# Nanobody mutations against a bacterial Rieske protein

The target is a bacterial Rieske (2Fe-2S) protein: MFSHTGKLMAGARKFKVCSESELAEGSVRTLKIFARQIAVYKIGGAIHAMDGLCKHMNAPLATTGKIKGTKLICSWHGWEYDILTGECLNHSGIALRHYPVIIENGEIFVEFELNT

The starting nanobody, numbered sequentially, is: QVQLVESGGGSVQAGGSLRLSCAASGSTIINYLMGWYRQAPGKQRELVAAIYPSGGTIYADFVKGRFTISRDNAKNTVYLQMNSLKPEDTAVYYCKAVLMDVRYNVPLDKYWGQGTQVTVSS

This is the structural model for those sequences.
Amino acid sequence: MFSHTGKLMAGARKFKVCSESELAEGSVRTLKIFARQIAVYKIGGAIHAMDGLCKHMNAPLATTGKIKGTKLICSWHGWEYDILTGECLNHSGIALRHYPVIIENGEIFVEFELNT
Amino acid sequence: QVQLVESGGGSVQAGGSLRLSCAASGSTIINYLMGWYRQAPGKQRELVAAIYPSGGTIYADFVKGRFTISRDNAKNTVYLQMNSLKPEDTAVYYCKAVLMDVRYNVPLDKYWGQGTQVTVSS
């Protein structure tokens, strides 16, 4: 979780996803870190990293989700998420967490704290 | 902390144009992902267009080149130029601001405007 003060959490590690050139507009990549999955999207030229499992039944969103504009639709039970904010659009109080994205020398990294 | 006030709505005949404005106060919009959404009666609110702090834009498929979103950070204002309007574009149009940590591309907070009515008659 990224703090509201903008400070990175202690113990965060940087994980390589792919090069910028390998991630096409409207496409997605999965980063697996132990039991967690992070889905990395390119939408409107910007790169977003979010929880990769649907909050309903843990469907892997990168492979089972459909992107329609900025909406991510889980194909299992139709849960819909706003990629820009992570909010679930049809089930209040639920959201995909966003993770910091770092681009260095044309390479995409995601910061993630393993024990949170 | 950010207040958003939309203006520029009104009635227009099909094929006409309108320019919506969203004036922000309480904070500069320089680090905000700004967006226009619309909601017709009995329908869900849907994205029309969005613009990142970087200037990158997103348009809904139904826009088909008819609308243009832009931002003027010096005036703390976001615009939606709507051309070739159709009766199907009739809706309340809302401005949305998402505060971004632009270094890490992480959303921090979000705010909505009150909406402005657009009515397109045949």

All structures are computed, and every outcome reflects a predicted interface rather than a measured affinity.

## Trial 1: p.Ile30Ser

The binder's Ile30, in CDR1, has no stable target contact. With serine there, affinity is expected to decrease, so the starting design remains the reference. Ser30 makes no contact either, but the salt bridge from binder Lys96 to target Asp82 disappears, suggesting an indirect effect.

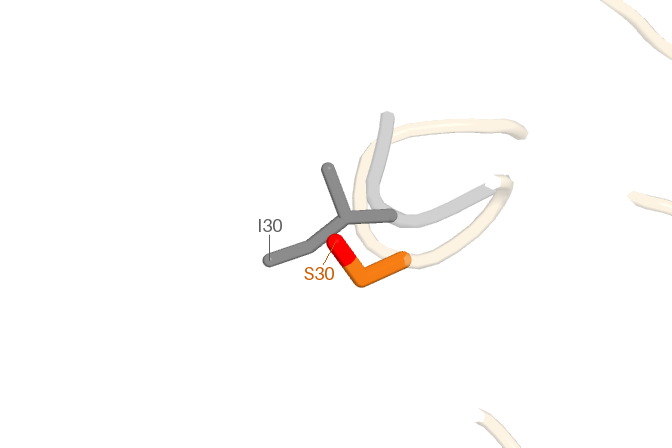
p.Ile30Ser, with no target residue nearby; close-ups show old side chains gray, new ones orange and target residues blue. In every panel, a dashed line is a polar contact in that particular model; the text counts only contacts that most of the models share.

## Trial 2: p.Gly56Met + p.Ile58Tyr + p.Lys110Phe

In CDR2, Gly56 grazes target Gly44, and Ile58 lies against target Ile43, Gly44, Thr70 and Leu84. In CDR3, Lys110 pairs with target Glu87. The variant is predicted to lose affinity. Met56 meets Gly44 and Tyr58 hydrogen-bonds to the target's Gly69 backbone, but Tyr58 gives up Leu84 and Phe110 cannot form a salt bridge, losses that may outweigh the gains.

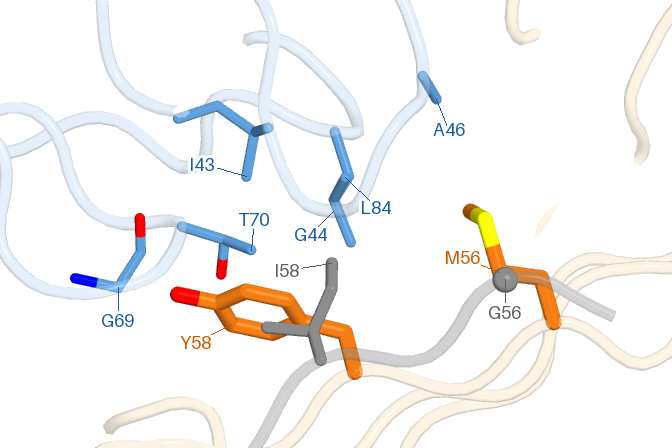
p.Gly56Met + p.Ile58Tyr near target Ile43, Gly44, Gly69, Thr70 and Leu84.

## Trial 3: p.Pro53Val

Pro53, in CDR2, has no lasting target contact. With valine, the binder is predicted to bind far less avidly. No reliable pose emerges, and the contacts do not explain why.

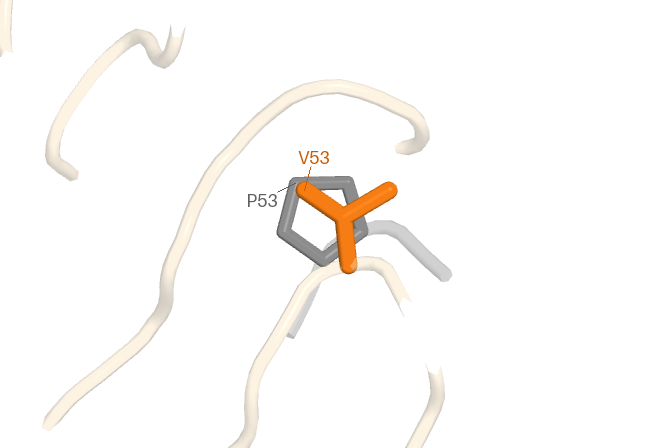
p.Pro53Val, with no target residue close enough to draw.

## Trial 4: p.Arg103His

Arg103, in CDR3, only brushes target Val101. After this mutation, affinity is expected to fall. His103 makes no stable contact, and the binder shifts, losing Tyr52's hydrogen bond to the target's Ile43 backbone and the Lys96 bridge to target Asp82. The cost seems to lie in that rearrangement.

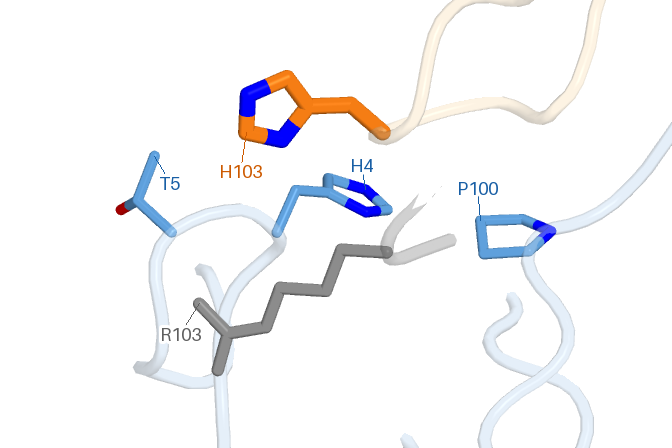
p.Arg103His near target His4, Thr5 and Pro100, with the old binder overlaid on the new pose.

## Trial 5: p.Asn105His

Asn105, in CDR3, hydrogen-bonds to target His48 and the Ile47 backbone. The histidine variant is expected to lose affinity. His105 rests against target Val101 in a shifted pose and makes neither bond, perhaps because its ring fits this polar spot poorly.

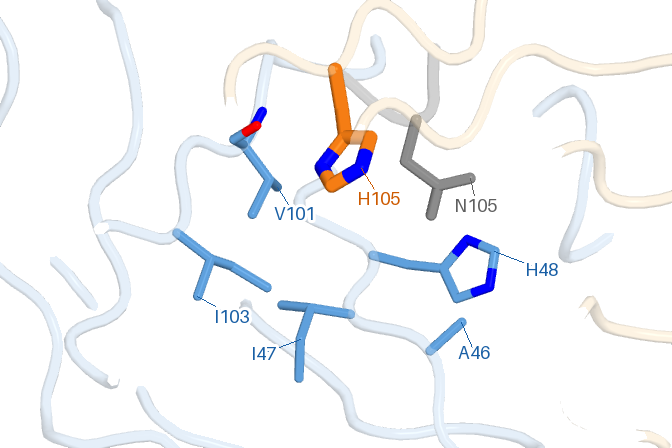
p.Asn105His near target Ile47, His48 and Val101.

## Trial 6: p.Gly56Met + p.Ile58Tyr

Gly56 skims target Gly44, while Ile58 covers the target patch around Thr70 and Leu84. With both replaced, the binder is predicted to bind much less avidly. No dependable pose is found. Since this pair fares badly with Lys110 intact, the broken salt bridge is unlikely to be the whole explanation for trial 2.

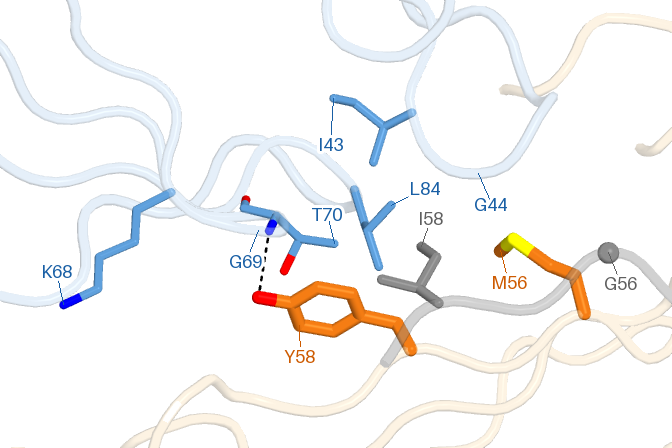
p.Gly56Met + p.Ile58Tyr near target Ile43, Gly44, Thr70 and Leu84.

## Trial 7: p.Ile29Leu + p.Tyr104Arg + p.Lys110Phe

Ile29, in CDR1, has no stable contact. Tyr104, in CDR3, touches target Phe2, Pro100 and Ile102 and bonds backbone to backbone with Val101; Lys110 pairs with target Glu87. Computed affinity decreases. Arg104 keeps the backbone bond and bridges to target Glu111, but sheds Phe2 and Ile102, while Phe110 scarcely reaches Glu87. The new ion pair apparently cannot cover the losses.

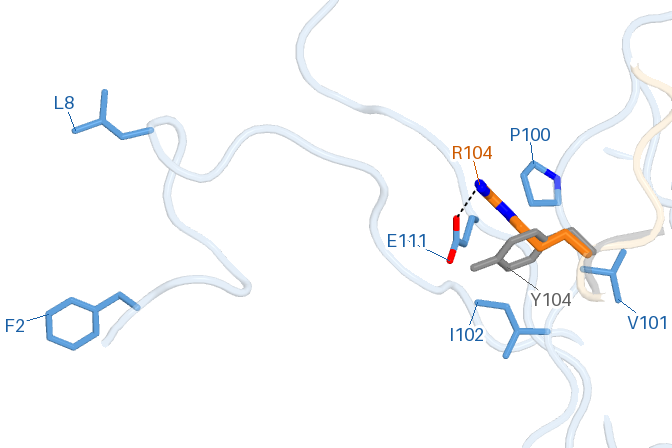
p.Tyr104Arg near target Phe2, Pro100, Val101, Ile102 and Glu111.

## Trial 8: p.Tyr104His

Tyr104's ring lies against target Phe2, Pro100 and Ile102. The histidine variant loses predicted affinity. In a shifted pose, His104 retains Ile102 and the backbone bond to target Val101 but leaves Phe2 and Pro100, plausibly because its smaller, more polar ring covers less nonpolar surface.

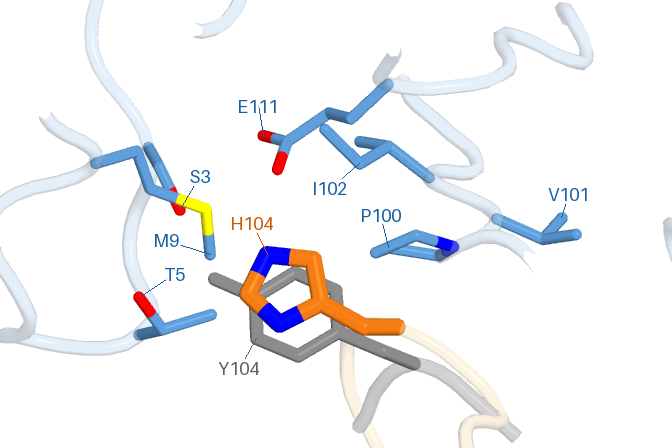
p.Tyr104His near target Pro100, Val101 and Ile102.

## Trial 9: p.Tyr52Leu + p.Ile58Glu + p.Asp101Ser

Tyr52, in CDR2, contacts target Gly44 and Ala46 and hydrogen-bonds to His48 and the Ile43 backbone. Ile58 sits by target Leu84, and Asp101, in CDR3, by target Phe2. This variant is expected to bind far less avidly. It has no credible pose. Removing tyrosine's hydroxyl and putting charge on a largely nonpolar patch are both plausible causes.

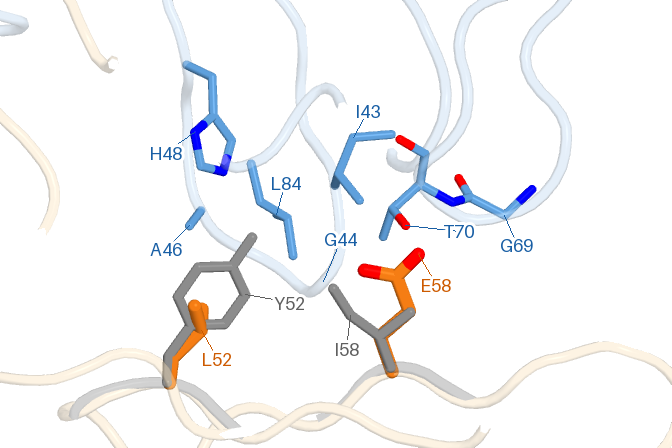
p.Tyr52Leu + p.Ile58Glu laid onto the earlier pose, near target Ile43, His48 and Leu84.

## Trial 10: p.Leu33Trp + p.Thr57Gly + p.Ile58Val

Leu33, in CDR1, and Ile58 both touch target Leu84; Thr57, in CDR2, grazes target Gly44. Predicted affinity drops sharply. The model settles on no pose. Tryptophan may crowd Leu84, valine may underfill its site, or glycine may loosen the loop.

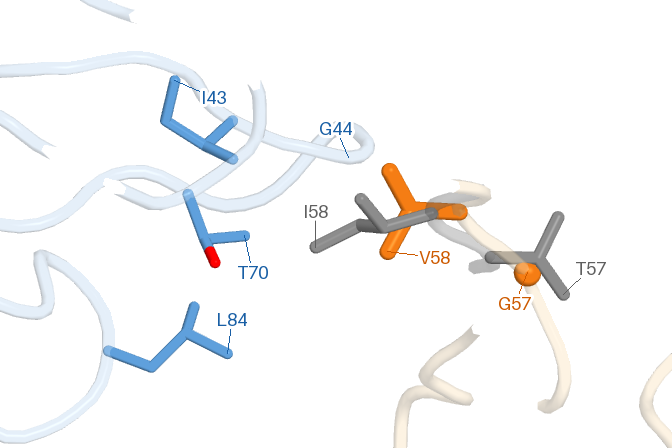
p.Thr57Gly + p.Ile58Val laid onto the earlier pose, near target Ile43, Gly44, Thr70 and Leu84.

## Trial 11: p.Pro53Val + p.Lys110Phe

Pro53 has no stable contact, and Lys110 pairs with target Glu87. The variant is predicted to lose affinity. Neither new residue engages the target, and binder Lys96 also parts from target Asp82, so lost charge pairing may contribute. Why the loss is milder than with p.Pro53Val alone is unclear.

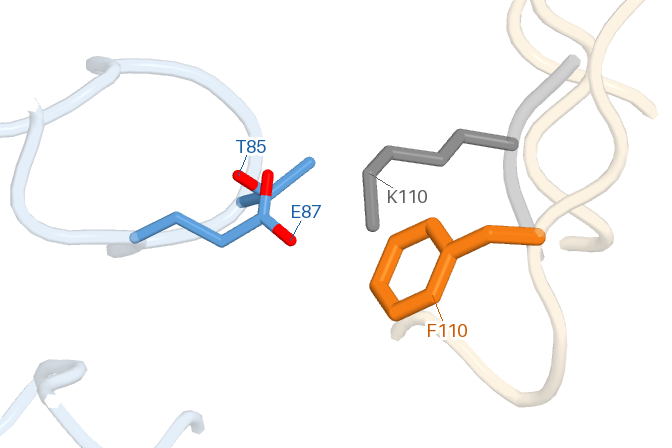
p.Lys110Phe near target Thr85 and Glu87.

## Trial 12: p.Thr57Val + p.Ile58Lys + p.Leu108Pro

Thr57 brushes target Gly44, Ile58 contacts the target's Leu84 patch, and Leu108, in CDR3, skims target Phe2 and His4. With these mutations, the binder is expected to bind much less avidly. The pose is unresolved. Lysine could be costly to bury, and proline could distort CDR3.

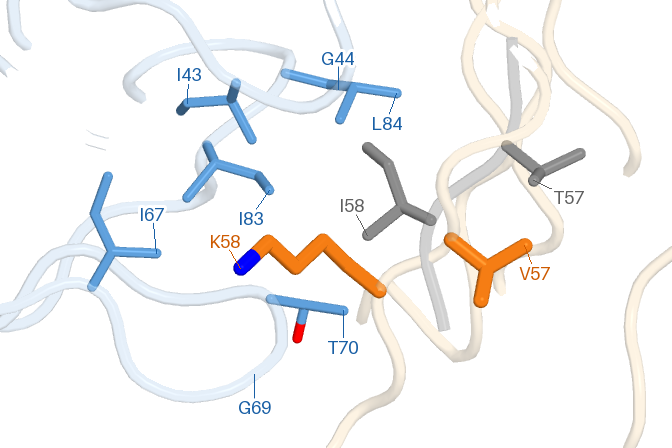
p.Thr57Val + p.Ile58Lys near target Ile43, Gly44, Thr70 and Leu84.

## Trial 13: p.Val98Ser + p.Asn105Tyr + p.Val106Trp

In CDR3, Val98 touches target Thr85, Asn105 bonds to target Ile47 and His48, and Val106 meets target Phe2 and Pro100. Affinity is predicted to stay about the same, leaving the reference unchanged. None of the new residues holds a contact, but the binder shifts, and its framework residues Gln44, Leu47 and Asp61 pick up target Leu89, Leu84 and Lys68 respectively, perhaps compensating.

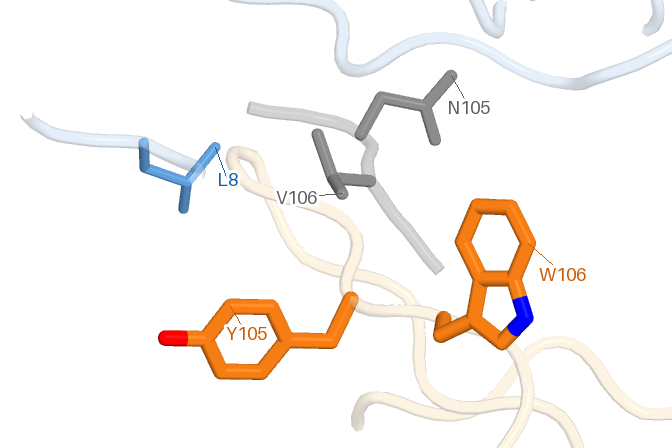
p.Asn105Tyr + p.Val106Trp near target Leu8, with the old binder overlaid on the new pose.

## Trial 14: p.Asp101Gly + p.Asn105Ser + p.Lys110Pro

Asp101 touches target Phe2, Asn105 bonds to target Ile47 and His48, and Lys110 pairs with target Glu87. The variant gains predicted affinity and becomes the reference. Gly101 and Pro110 make no stable contact, and Ser105 lies against target Pro100. The pose shifts, bringing binder Leu47 onto target Leu84 and binder Ile58 onto target Ile83. A reshaped CDR3 may seat the binder better, though no single mutation can be credited.

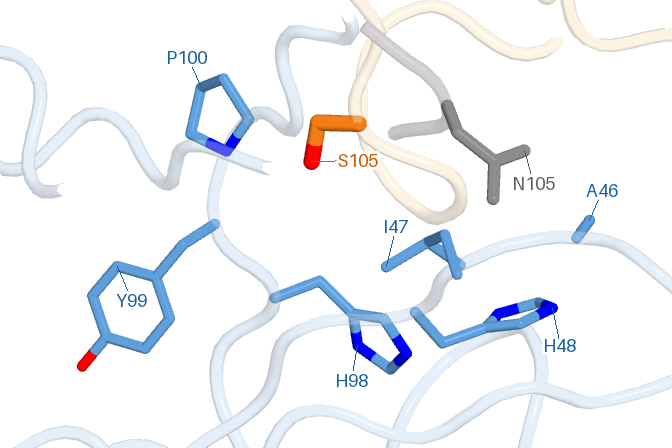
p.Asn105Ser near target Ile47, His48 and Pro100.

## Trial 15: p.Tyr104Arg + p.Ser105Ile

In the new reference, Tyr104 hydrogen-bonds to the backbones of target Ile47 and Val101, and Ser105 touches target Pro100. With both replaced, the binder is predicted to bind less avidly. The new residues make only glancing contacts, and binder Val102 loses its backbone bond to target Ile103 as the pose shifts. Branched, nonpolar isoleucine may fit poorly against this strand edge.

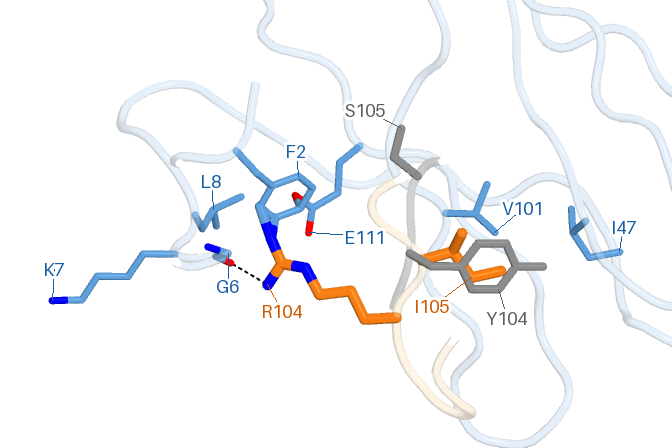
p.Tyr104Arg + p.Ser105Ile near target Ile47 and Val101, with the old binder overlaid on the new pose.

## Trial 16: p.Gly56Met + p.Tyr104Arg

Gly56 grazes target Gly44, and Tyr104 bonds to target Ile47 and Val101. Affinity is expected to increase, and both mutations enter the reference. Arg104 only brushes target Val101 and Ile102, but Met56 lies across target Ile43 and Gly44, and a shift brings binder Met100 onto target His48. The added packing may explain the gain, although neither mutation is tested alone.

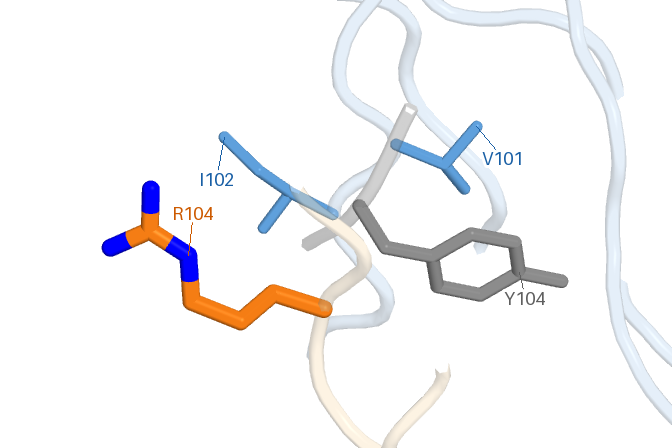
p.Tyr104Arg near target Val101 and Ile102, with the old binder overlaid on the new pose.

## Trial 17: p.Ile58Tyr + p.Val102Pro + p.Pro110Phe

Ile58 now sits against target Gly69, Thr70 and Ile83. In CDR3, Val102 skims target Ile103, and Pro110 has no stable contact. The variant is expected to lose much of its affinity. No trustworthy pose results. Tyrosine may be too bulky, and proline, lacking an amide hydrogen, could disturb backbone pairing.

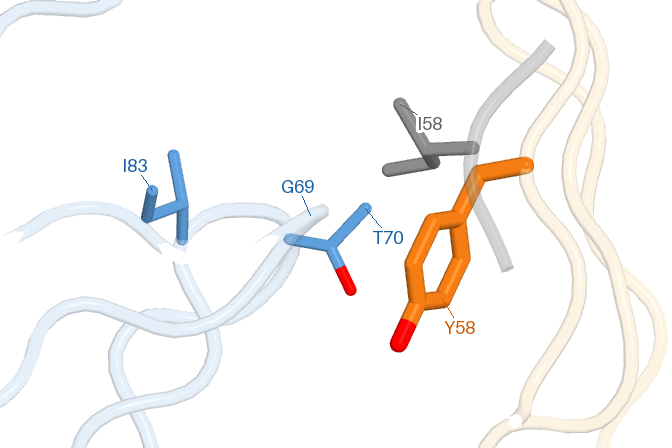
p.Ile58Tyr near target Gly69, Thr70 and Ile83.

## Trial 18: p.Ile58Tyr + p.Leu99Pro + p.Pro110Phe

Ile58 contacts target Gly69, Thr70 and Ile83, while Leu99 and Pro110, in CDR3, hold no contact. This variant is predicted to bind far less avidly. Again the pose is undetermined. Suspicion falls on the two mutations shared with trial 17, though each trial also introduces a proline.

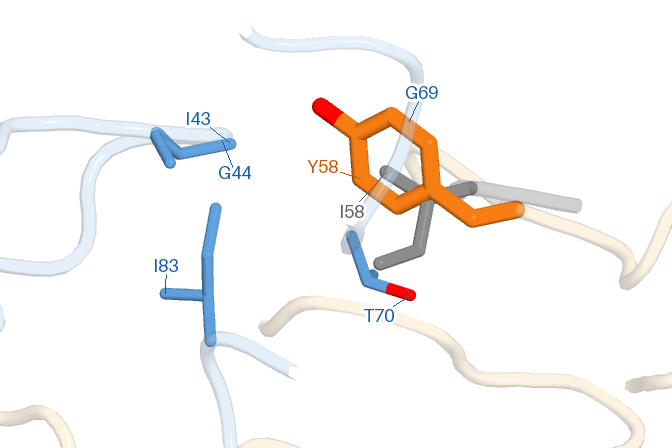
p.Ile58Tyr near target Ile43, Gly69, Thr70 and Ile83.

## Trial 19: p.Pro53Val

Pro53 still has no stable target contact. With valine, computed affinity increases, and this variant becomes the reference. Val53 makes no contact either, but binder Ser105 gains a hydrogen bond to the target's Ile47 backbone. The effect appears indirect and, given trial 3, dependent on the surrounding sequence.

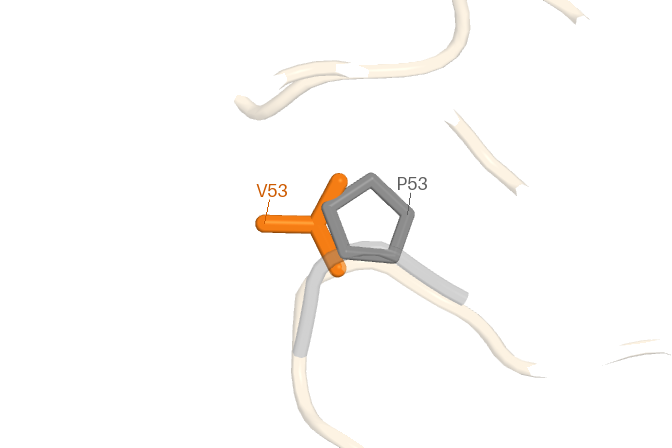
p.Pro53Val, with no target residue within drawing range.

## The resulting design and what the target wants

The best design carries p.Pro53Val + p.Gly56Met + p.Asp101Gly + p.Tyr104Arg + p.Asn105Ser + p.Lys110Pro. Its modelled interface is confident, and it is predicted to bind far better than the start.

Its sequence is: QVQLVESGGGSVQAGGSLRLSCAASGSTIINYLMGWYRQAPGKQRELVAAIYVSGMTIYADFVKGRFTISRDNAKNTVYLQMNSLKPEDTAVYYCKAVLMGVRRSVPLDPYWGQGTQVTVSS

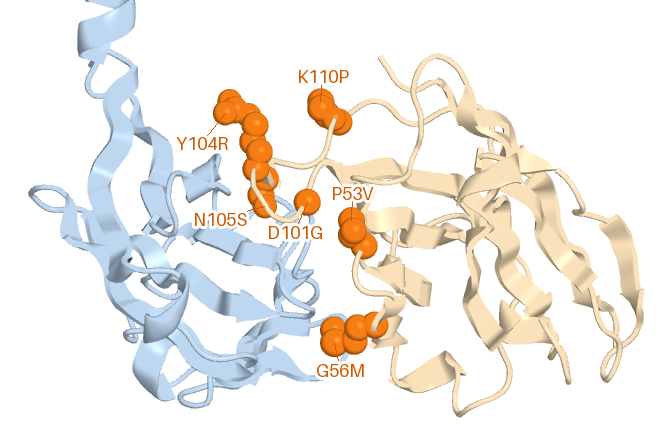
The final complex, with the target pale blue, the binder pale orange and the mutated side chains as orange spheres.

The predictions favor nonpolar cover for the target's Thr70, Ile83 and Leu84 patch, supplied by binder Leu33, Leu47, Ile58 and Leu108. Around target Ile43 to His48, they favor the binder's Tyr52, which both packs and hydrogen-bonds, flanked by flexible, nonpolar Met56 and Met100.

In CDR3, the favored arrangement uses the backbone: binder Arg103 pairs with target Ile103, and small, polar Ser105 bonds to the backbones of target Val101 and Ile47, while binder Pro107 covers target His98 to Pro100. The framework supplies polar partners, with binder Tyr37, Gln44 and Asp61 meeting target Asp82, Glu87 and Lys68 respectively. The original Lys110 salt bridge appears dispensable.

The predictions argue against replacing binder Ile58 or putting phenylalanine at binder position 110, although both are tried only in combinations, and against histidine at positions 103 to 105 of the starting design. They also favor retesting discarded mutations once the pose changes, since Val53, Met56 and Arg104 all first appear in variants predicted to bind more weakly.